# A minibinder against an Ilumatobacter ABM domain-containing protein

A phenylalanine marks the helical face of this ABM domain-containing protein from Ilumatobacter, its large ring set among small serines and alanines and flanked by charged residues. An 89-residue minibinder was modelled against that face. All structures and effects described here came from computation, and none was measured by experiment.

Target sequence: MTLMLAHEDYVQRGRRNYGQIMLIVAGSIITESGGREPFFNAVQPMVSATREEPGCHEYAFTPDPTDDNRVLLYELWEDQAALDRHFSSAHMADWQEKRKCLAIARASIKKYTISSVADLG

Starting binder sequence: DRAERIVERALDRLGLSEENRRFFLDLFREARAALRAARAAGASSKAIAELRREYAQRFLEEVYERIGDMDPNDPDRSHFIYDWFQFID

Predicted starting complex, target first:
């Protein structure tokens, strides 16, 4: 009871419901020449574990079919709390260690807050 | 240190009190030093990952404690958290 009351007071500080806004995290990762396949091989355990997280609705790394050094990233998260838990997960920590040995040249990743959704197929 | 400068710039955009600004920068430095020391001591990849996870939990707890009333979707907050994780090691 005590923890729940304090939590509700904290969450209701502005009387705005920040925790119900779904999020997209998307962008691209550029590897050095020949680096894309090792990247995909190394990231699979993190992808598999992330897809099991409560609040993860989509989590994918895919090759760009027109650029052999480019990986596309798409994530869909229930709210910021789910994304925060992902950052502190064991599989994310394992991934951060693995990626130090990968030939990643740069990344361009953004977080988008979703204001509306229309089903196009 | 390039990583420290990147994180410090992201942190400065938040407009925090000097106490909180210093706290987060000190935590970043502490975490980086701990990870480097563990590597230098020959710690396994698993041990390094666990240490990384422990610092990630501490960092996020302090974010909630010290800047929890900031809009979680504020772009400067999001950028700072992302850079912290990207450049910790």
């Amino acid at each position: 009871m005590t923890l729940m009351l304090a939590h509700e007071d904290y969450v209701q500080r502005g009387r705005r419901n920040y925790g119900q806004i779904m999020l997209i995290v998307a962008g691209s990762i550029i590897t050095e020449s020949g680096g894309r396949e090792p990247f995909f091989n190394a990231v699979q355990p993190m992808v598999s574990a992330t897809r099991e997280e409560p609040g993860c609705h989509e989590y994918a790394f895919t090759p760009d079919p027109t650029d052999d050094n480019r990986v596309l990233l798409y994530e869909l998260w229930e709210d910021q709390a789910a994304l925060d838990r992902h950052f502190s997960s064991a599989h994310m920590a394992d991934w951060q260690e693995k990626r130090k040995c990968l030939a990643i040249a740069r990344a361009s990743i953004k977080k988008y807050t979703i204001s509306s959704v229309a089903d196009l197929g | 240190d390039r990583a420290e400068r990147i994180v410090e710039r992201a942190l400065d955009r938040l407009g925090l009190s000097e106490e909180n600004r210093r706290f987060f920068l000190d935590l970043f430095r502490e975490a980086r030093a701990a990870l480097r020391a563990a590597r230098a001591a020959g710690a396994s990849s698993k041990a390094i990952a666990e240490l990384r996870r422990e610092y990630a939990q501490r960092f996020l707890e302090e974010v909630y404690e010290r800047i929890g009333d900031m809009d979680p979707n504020d772009p400067d907050r999001s950028h700072f958290i992302y850079d912290w994780f990207q450049f910790i090691d």

At the start, the target's phenylalanine, F87, lay against F85 in the binder's fourth helix. The binder's third helix ran along the target from E97, past A90 and S88, to D84, while the following loop reached target Y18, Q80 and K111. Each variant was made from the best design so far and compared with it.

## A56S/G68S/I81L

Predicted binding improved with A56S/G68S/I81L, and all three mutations were carried forward. In the third helix, S56 rested against target S88 as alanine had, and the neighbouring binder Q57 gained packing and a hydrogen bond to the S88 backbone. Loop position 68 stayed clear of the target, while L81 in the fourth helix just grazed target D84. A closer fit around S88 may have helped, but no single mutation could be credited.

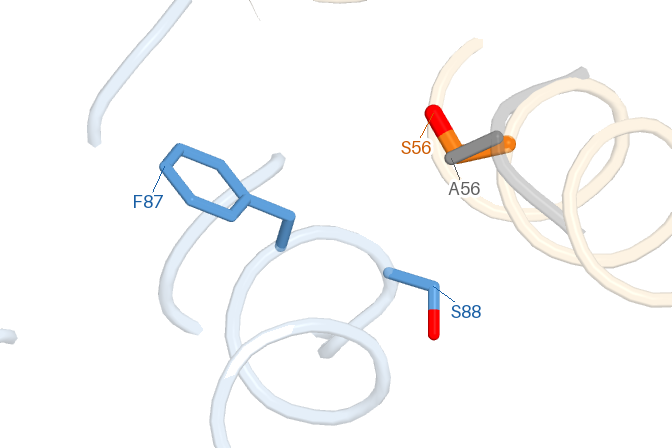
A56S beside target F87 and S88, with the old side chain gray, the new one orange and the target's residues blue. Each close-up shows one of several predicted models, with close polar atoms joined by dashes; the text follows the consensus of the predictions, so the two can differ.

## D71I

D71I greatly reduced predicted binding. The binder's loop aspartate had leaned against target Y18, whereas isoleucine found no lasting contact. A branched, nonpolar side chain may have suited this loop poorly.

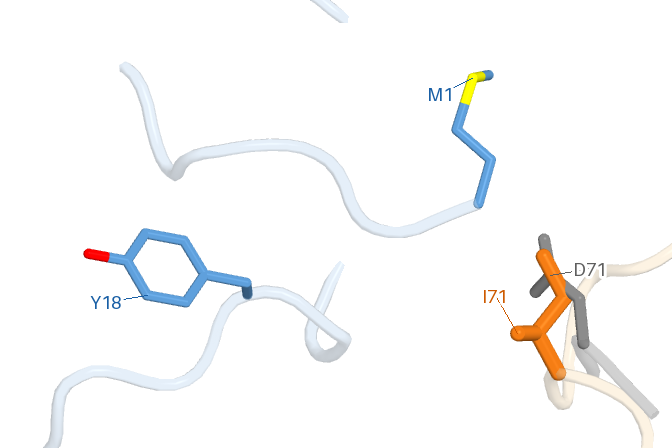
D71I with target M1 and Y18.

## R52E/Y64F/D71S

With R52E/Y64F/D71S, predicted binding was sharply reduced, and the binder could not be placed reliably. Binder R52 had formed a salt bridge with target E97, Y64 a hydrogen bond with target D84, and D71 a contact with target Y18. Glutamate would face a like charge, and phenylalanine lacks the bonding hydroxyl, but the effects could not be separated.

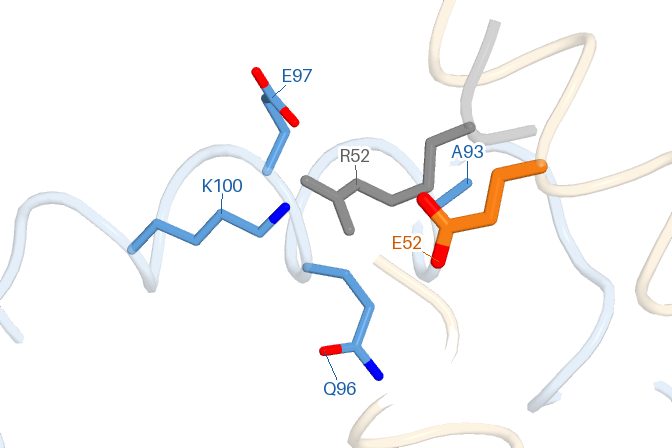
R52E with target A93, Q96, E97 and K100.

## D71N

Predicted binding was essentially unchanged by D71N, which was not kept. Asparagine lost the contact with target Y18 just as isoleucine had, so neither that contact nor the negative charge appeared essential. Asparagine does retain aspartate's shape and some of its hydrogen bonding, which may have supported the binder's loop.

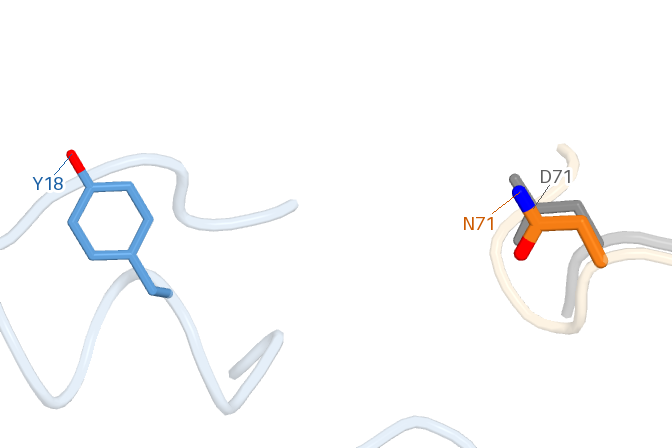
D71N with target Y18.

## R52L/R77H/D89Y

R52L/R77H/D89Y left predicted binding much reduced and the binding geometry uncertain. In the best design so far, binder R52 paired with target E97, R77 in the fourth helix paired with target D84, and the terminal D89 lay against target K100. Removing both arginines' salt bridges was a plausible cause, though the bulky new tyrosine may also have contributed.

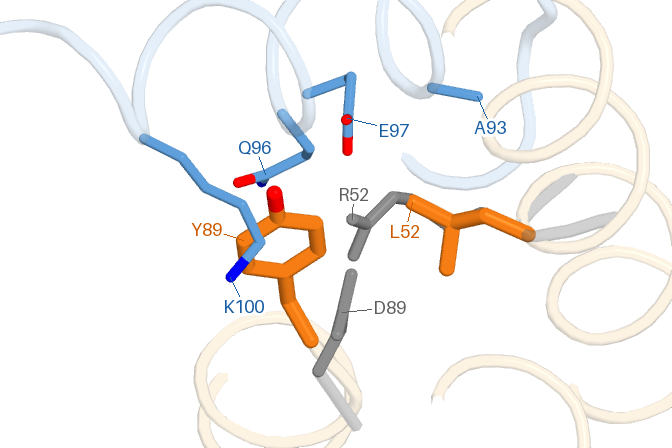
D89Y and R52L with target A93, Q96, E97 and K100, the variant laid onto the earlier design's pose.

## F85H

F85H improved predicted binding and became part of the best design so far. Histidine took over phenylalanine's place against target F87, offering a smaller, more polar ring that may have suited the polar surroundings. Elsewhere, binder R52 no longer sat close to the like charge of target K100, and Q57 stopped packing against target S88. These shifts did not clearly account for the gain.

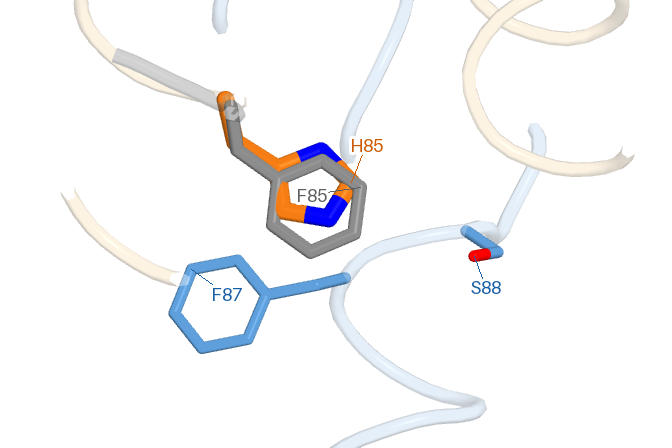
F85H with target F87 and S88.

## D71S

Made alone, D71S reduced predicted binding. The contact with target Y18 disappeared, as did the one between binder N73 and target T113. Since asparagine had given up Y18 at no apparent cost, the likelier inference was that the short serine held the loop less well than aspartate or asparagine.

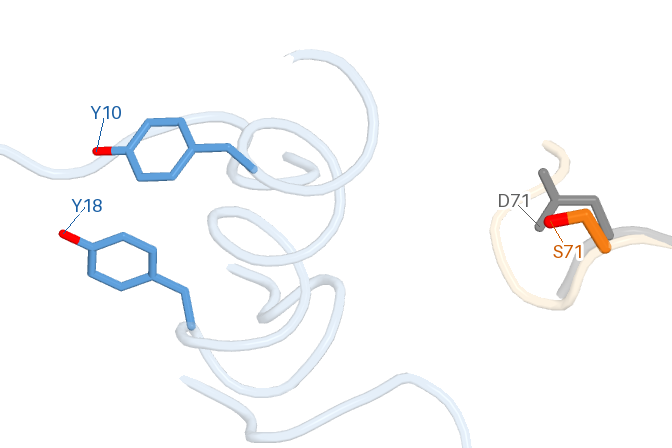
D71S with target Y10 and Y18.

## Y64R

A large reduction in predicted binding followed Y64R. Near the end of the third helix, tyrosine had packed against target D84 and hydrogen-bonded to it. Arginine, despite its complementary charge, made no persistent target contact. Binder S56 gained a hydrogen bond to the target F87 backbone, but D71 and N73 let go of target Y18 and T113. The rigid ring probably positioned its donor in a way the flexible arginine could not.

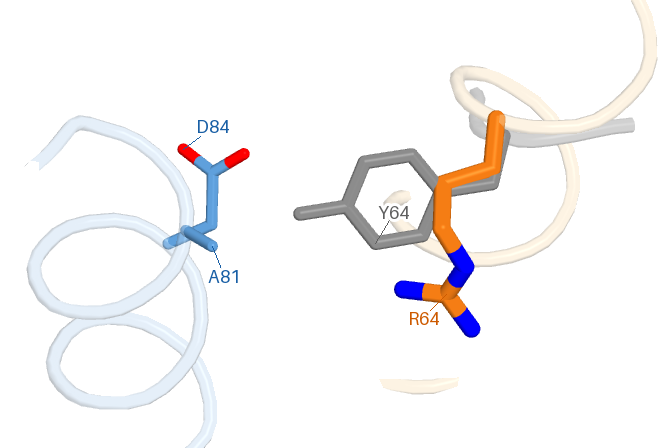
Y64R with target A81 and D84.

## H85N

Predicted binding was reduced by H85N. Where histidine had rested against target F87, asparagine only brushed F87 and Q96. Both phenylalanine and histidine had maintained this packing, suggesting that the position needed a ring and that polarity alone was not enough.

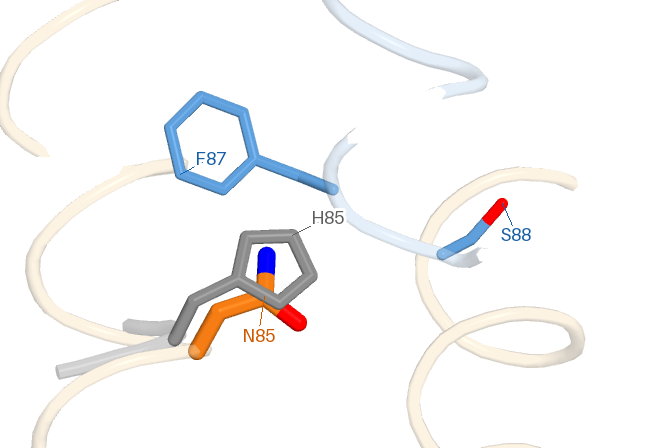
H85N with target F87 and S88.

## I48L

I48L left predicted binding about the same, and isoleucine was retained. In the third helix, either isomer lay against target E97, so this contact seemed indifferent to where the side chain branched.

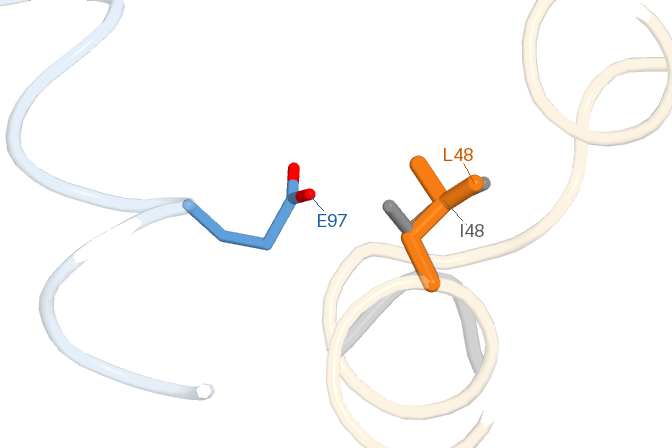
I48L with target E97.

## R77Q

R77Q reduced predicted binding severely, and no dependable arrangement of the complex emerged. The binder's arginine had formed a salt bridge with target D84. Glutamine is shorter and neutral, and losing the charge pair probably removed an important anchor.

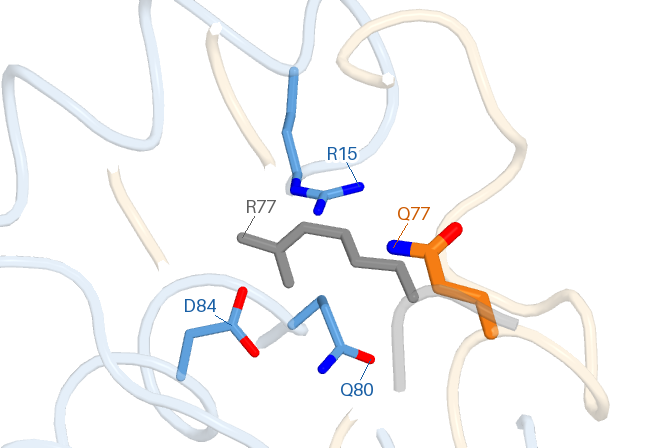
R77Q with target R15, Q80 and D84.

## A49M

For A49M, predicted binding was reduced. Alanine in the third helix had touched target D94, and methionine reached both A93 and D94. However, the salt bridge between binder R52 and target E97 was lost. The longer side chain may have crowded the two helices, trading a charge pair for modest extra packing.

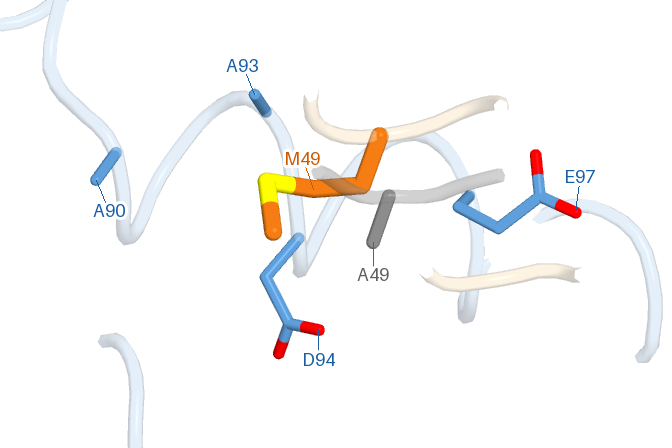
A49M with target A90, A93, D94 and E97.

## R53H

R53H improved predicted binding and was carried forward. Arginine in the third helix had simply lain against target S89 and A90. Histidine kept that packing and added hydrogen bonds to the target backbone at S88 and A90, while binder L60 gained contact with S88. The compact ring apparently placed its nitrogens well for the main chain exposed between two target helices.

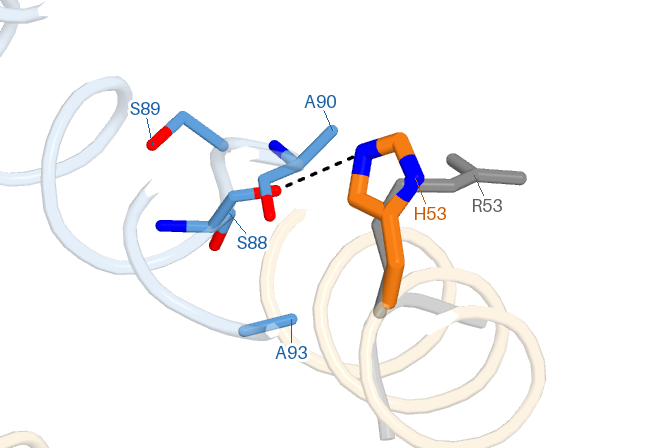
R53H with target S88, S89, A90 and A93.

## L60Q/P72F/N73Q

Under L60Q/P72F/N73Q, predicted binding was greatly reduced and the binder shifted on the target. L60 had covered target D84, R85 and S88, but glutamine kept only D84. In the loop, F72 added target Y18 to proline's contact with Q80, and Q73 exchanged asparagine's faint contacts for a hydrogen bond to target T113. The backbone of binder S56 lost its bond to target S88. The loop's gains apparently did not offset poorer seating of the third helix, though no mutation could be singled out.

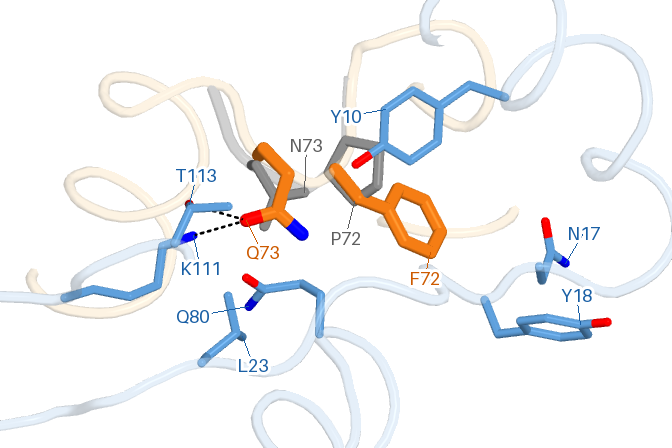
P72F and N73Q with target Y10, N17, Y18, L23, Q80, K111 and T113, the old binder laid onto the new pose.

## I67L/S68P/Q86V

Predicted binding was about unchanged with I67L/S68P/Q86V, and the variant was set aside. Loop positions 67 and 68 had no stable target contact before or after. In the fourth helix, valine gave up glutamine's hydrogen bond to target R99 and merely skimmed Q96. That bond seemed dispensable, unless the loop mutations compensated for it.

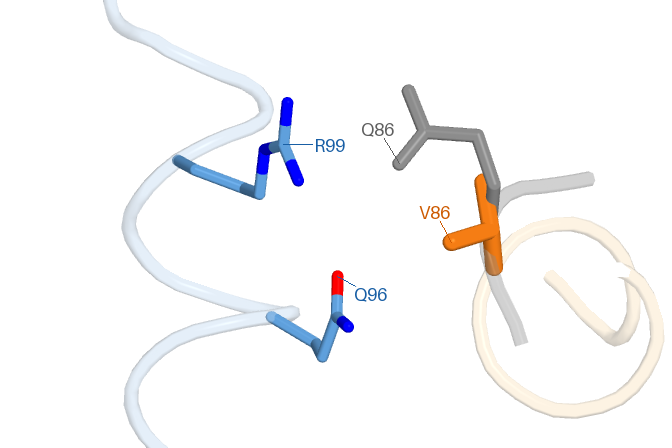
Q86V with target Q96 and R99.

## I48L with H53 present

Tried in the design carrying H53, I48L again left predicted binding effectively unchanged and was not adopted. Leucine reproduced isoleucine's contact with target E97, and binder Y64 picked up packing against target D84 without evident benefit.

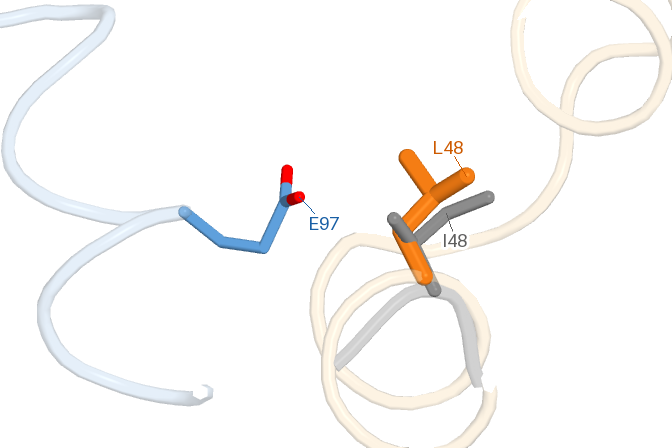
I48L with target E97.

## R77M

R77M reduced predicted binding. Methionine lost the salt bridge to target D84 and made no regular contact in its place. The binder's backbone gained a hydrogen bond from P72 to target K111 but lost the one from S56 to target S88. Together with the glutamine result, this suggested that a long neutral side chain could not replace arginine's charge.

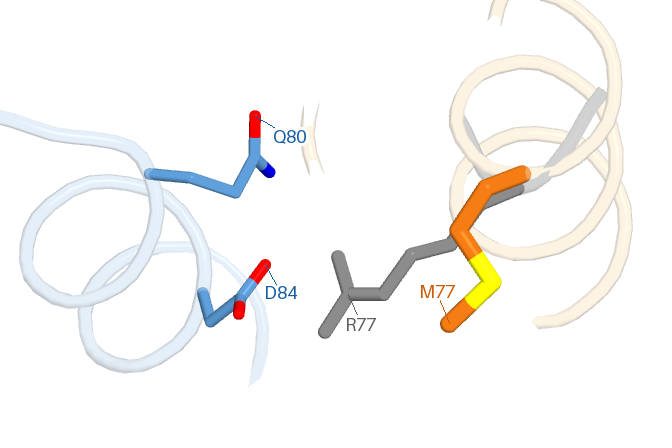
R77M with target Q80 and D84.

## Y82F

Y82F made no appreciable difference to predicted binding and was not kept. Either ring in the fourth helix packed against target F87, and binder Y64 gained packing on target D84. The tyrosine hydroxyl at position 82 therefore appeared to add little.

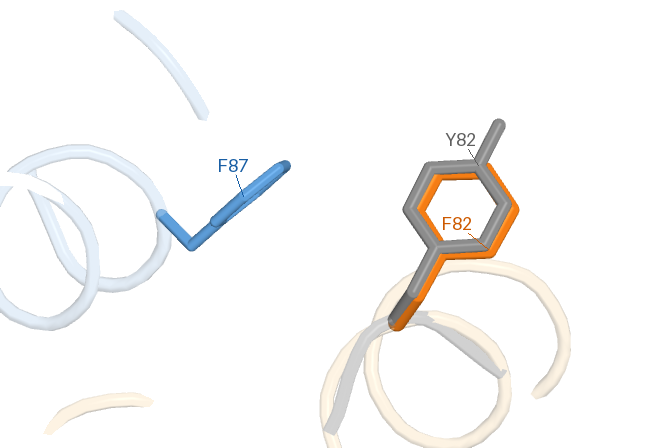
Y82F with target F87.

## The resulting design

The best design overall carried R53H/A56S/G68S/I81L/F85H. Its predicted binding was greatly improved over the start, and its interface was modelled with confidence.

Final binder sequence: DRAERIVERALDRLGLSEENRRFFLDLFREARAALRAARAAGASSKAIAELRHEYSQRFLEEVYERISDMDPNDPDRSHFLYDWHQFID

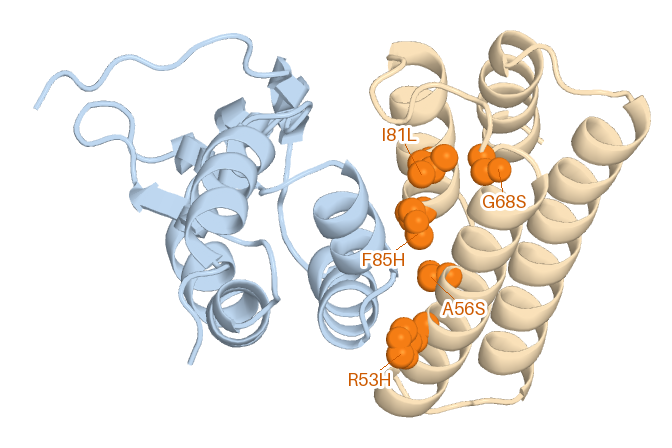
The whole final complex, with the target pale blue, the binder pale orange and the side chains that differ from the start as orange spheres.

## What the predictions favored

Target D84 was best met by arginine at binder position 77 and tyrosine at 64, supplying a salt bridge and a hydrogen bond. Target F87 favored rings: histidine ahead of phenylalanine at 85, and either tyrosine or phenylalanine at 82. The target backbone at S88 and A90 favored histidine at 53, with S56 and L60 packed alongside, although the latter two positions were never changed alone.

Around target E97, the predictions favored a small alanine at binder 49 and accepted isoleucine or leucine at 48. Binder R39 and R52 paired with E97, S78 bonded to target K111, and the D89 backbone bonded to target K100, but their individual worth was not isolated. Loop position 71 favored aspartate or asparagine, even without a lasting target contact.

The predictions argued against neutral residues at 77, arginine at 64, asparagine at 85, methionine at 49, and isoleucine or serine at 71. They also showed that added contacts could accompany reduced predicted binding when an existing salt bridge or the seating of the third helix was lost.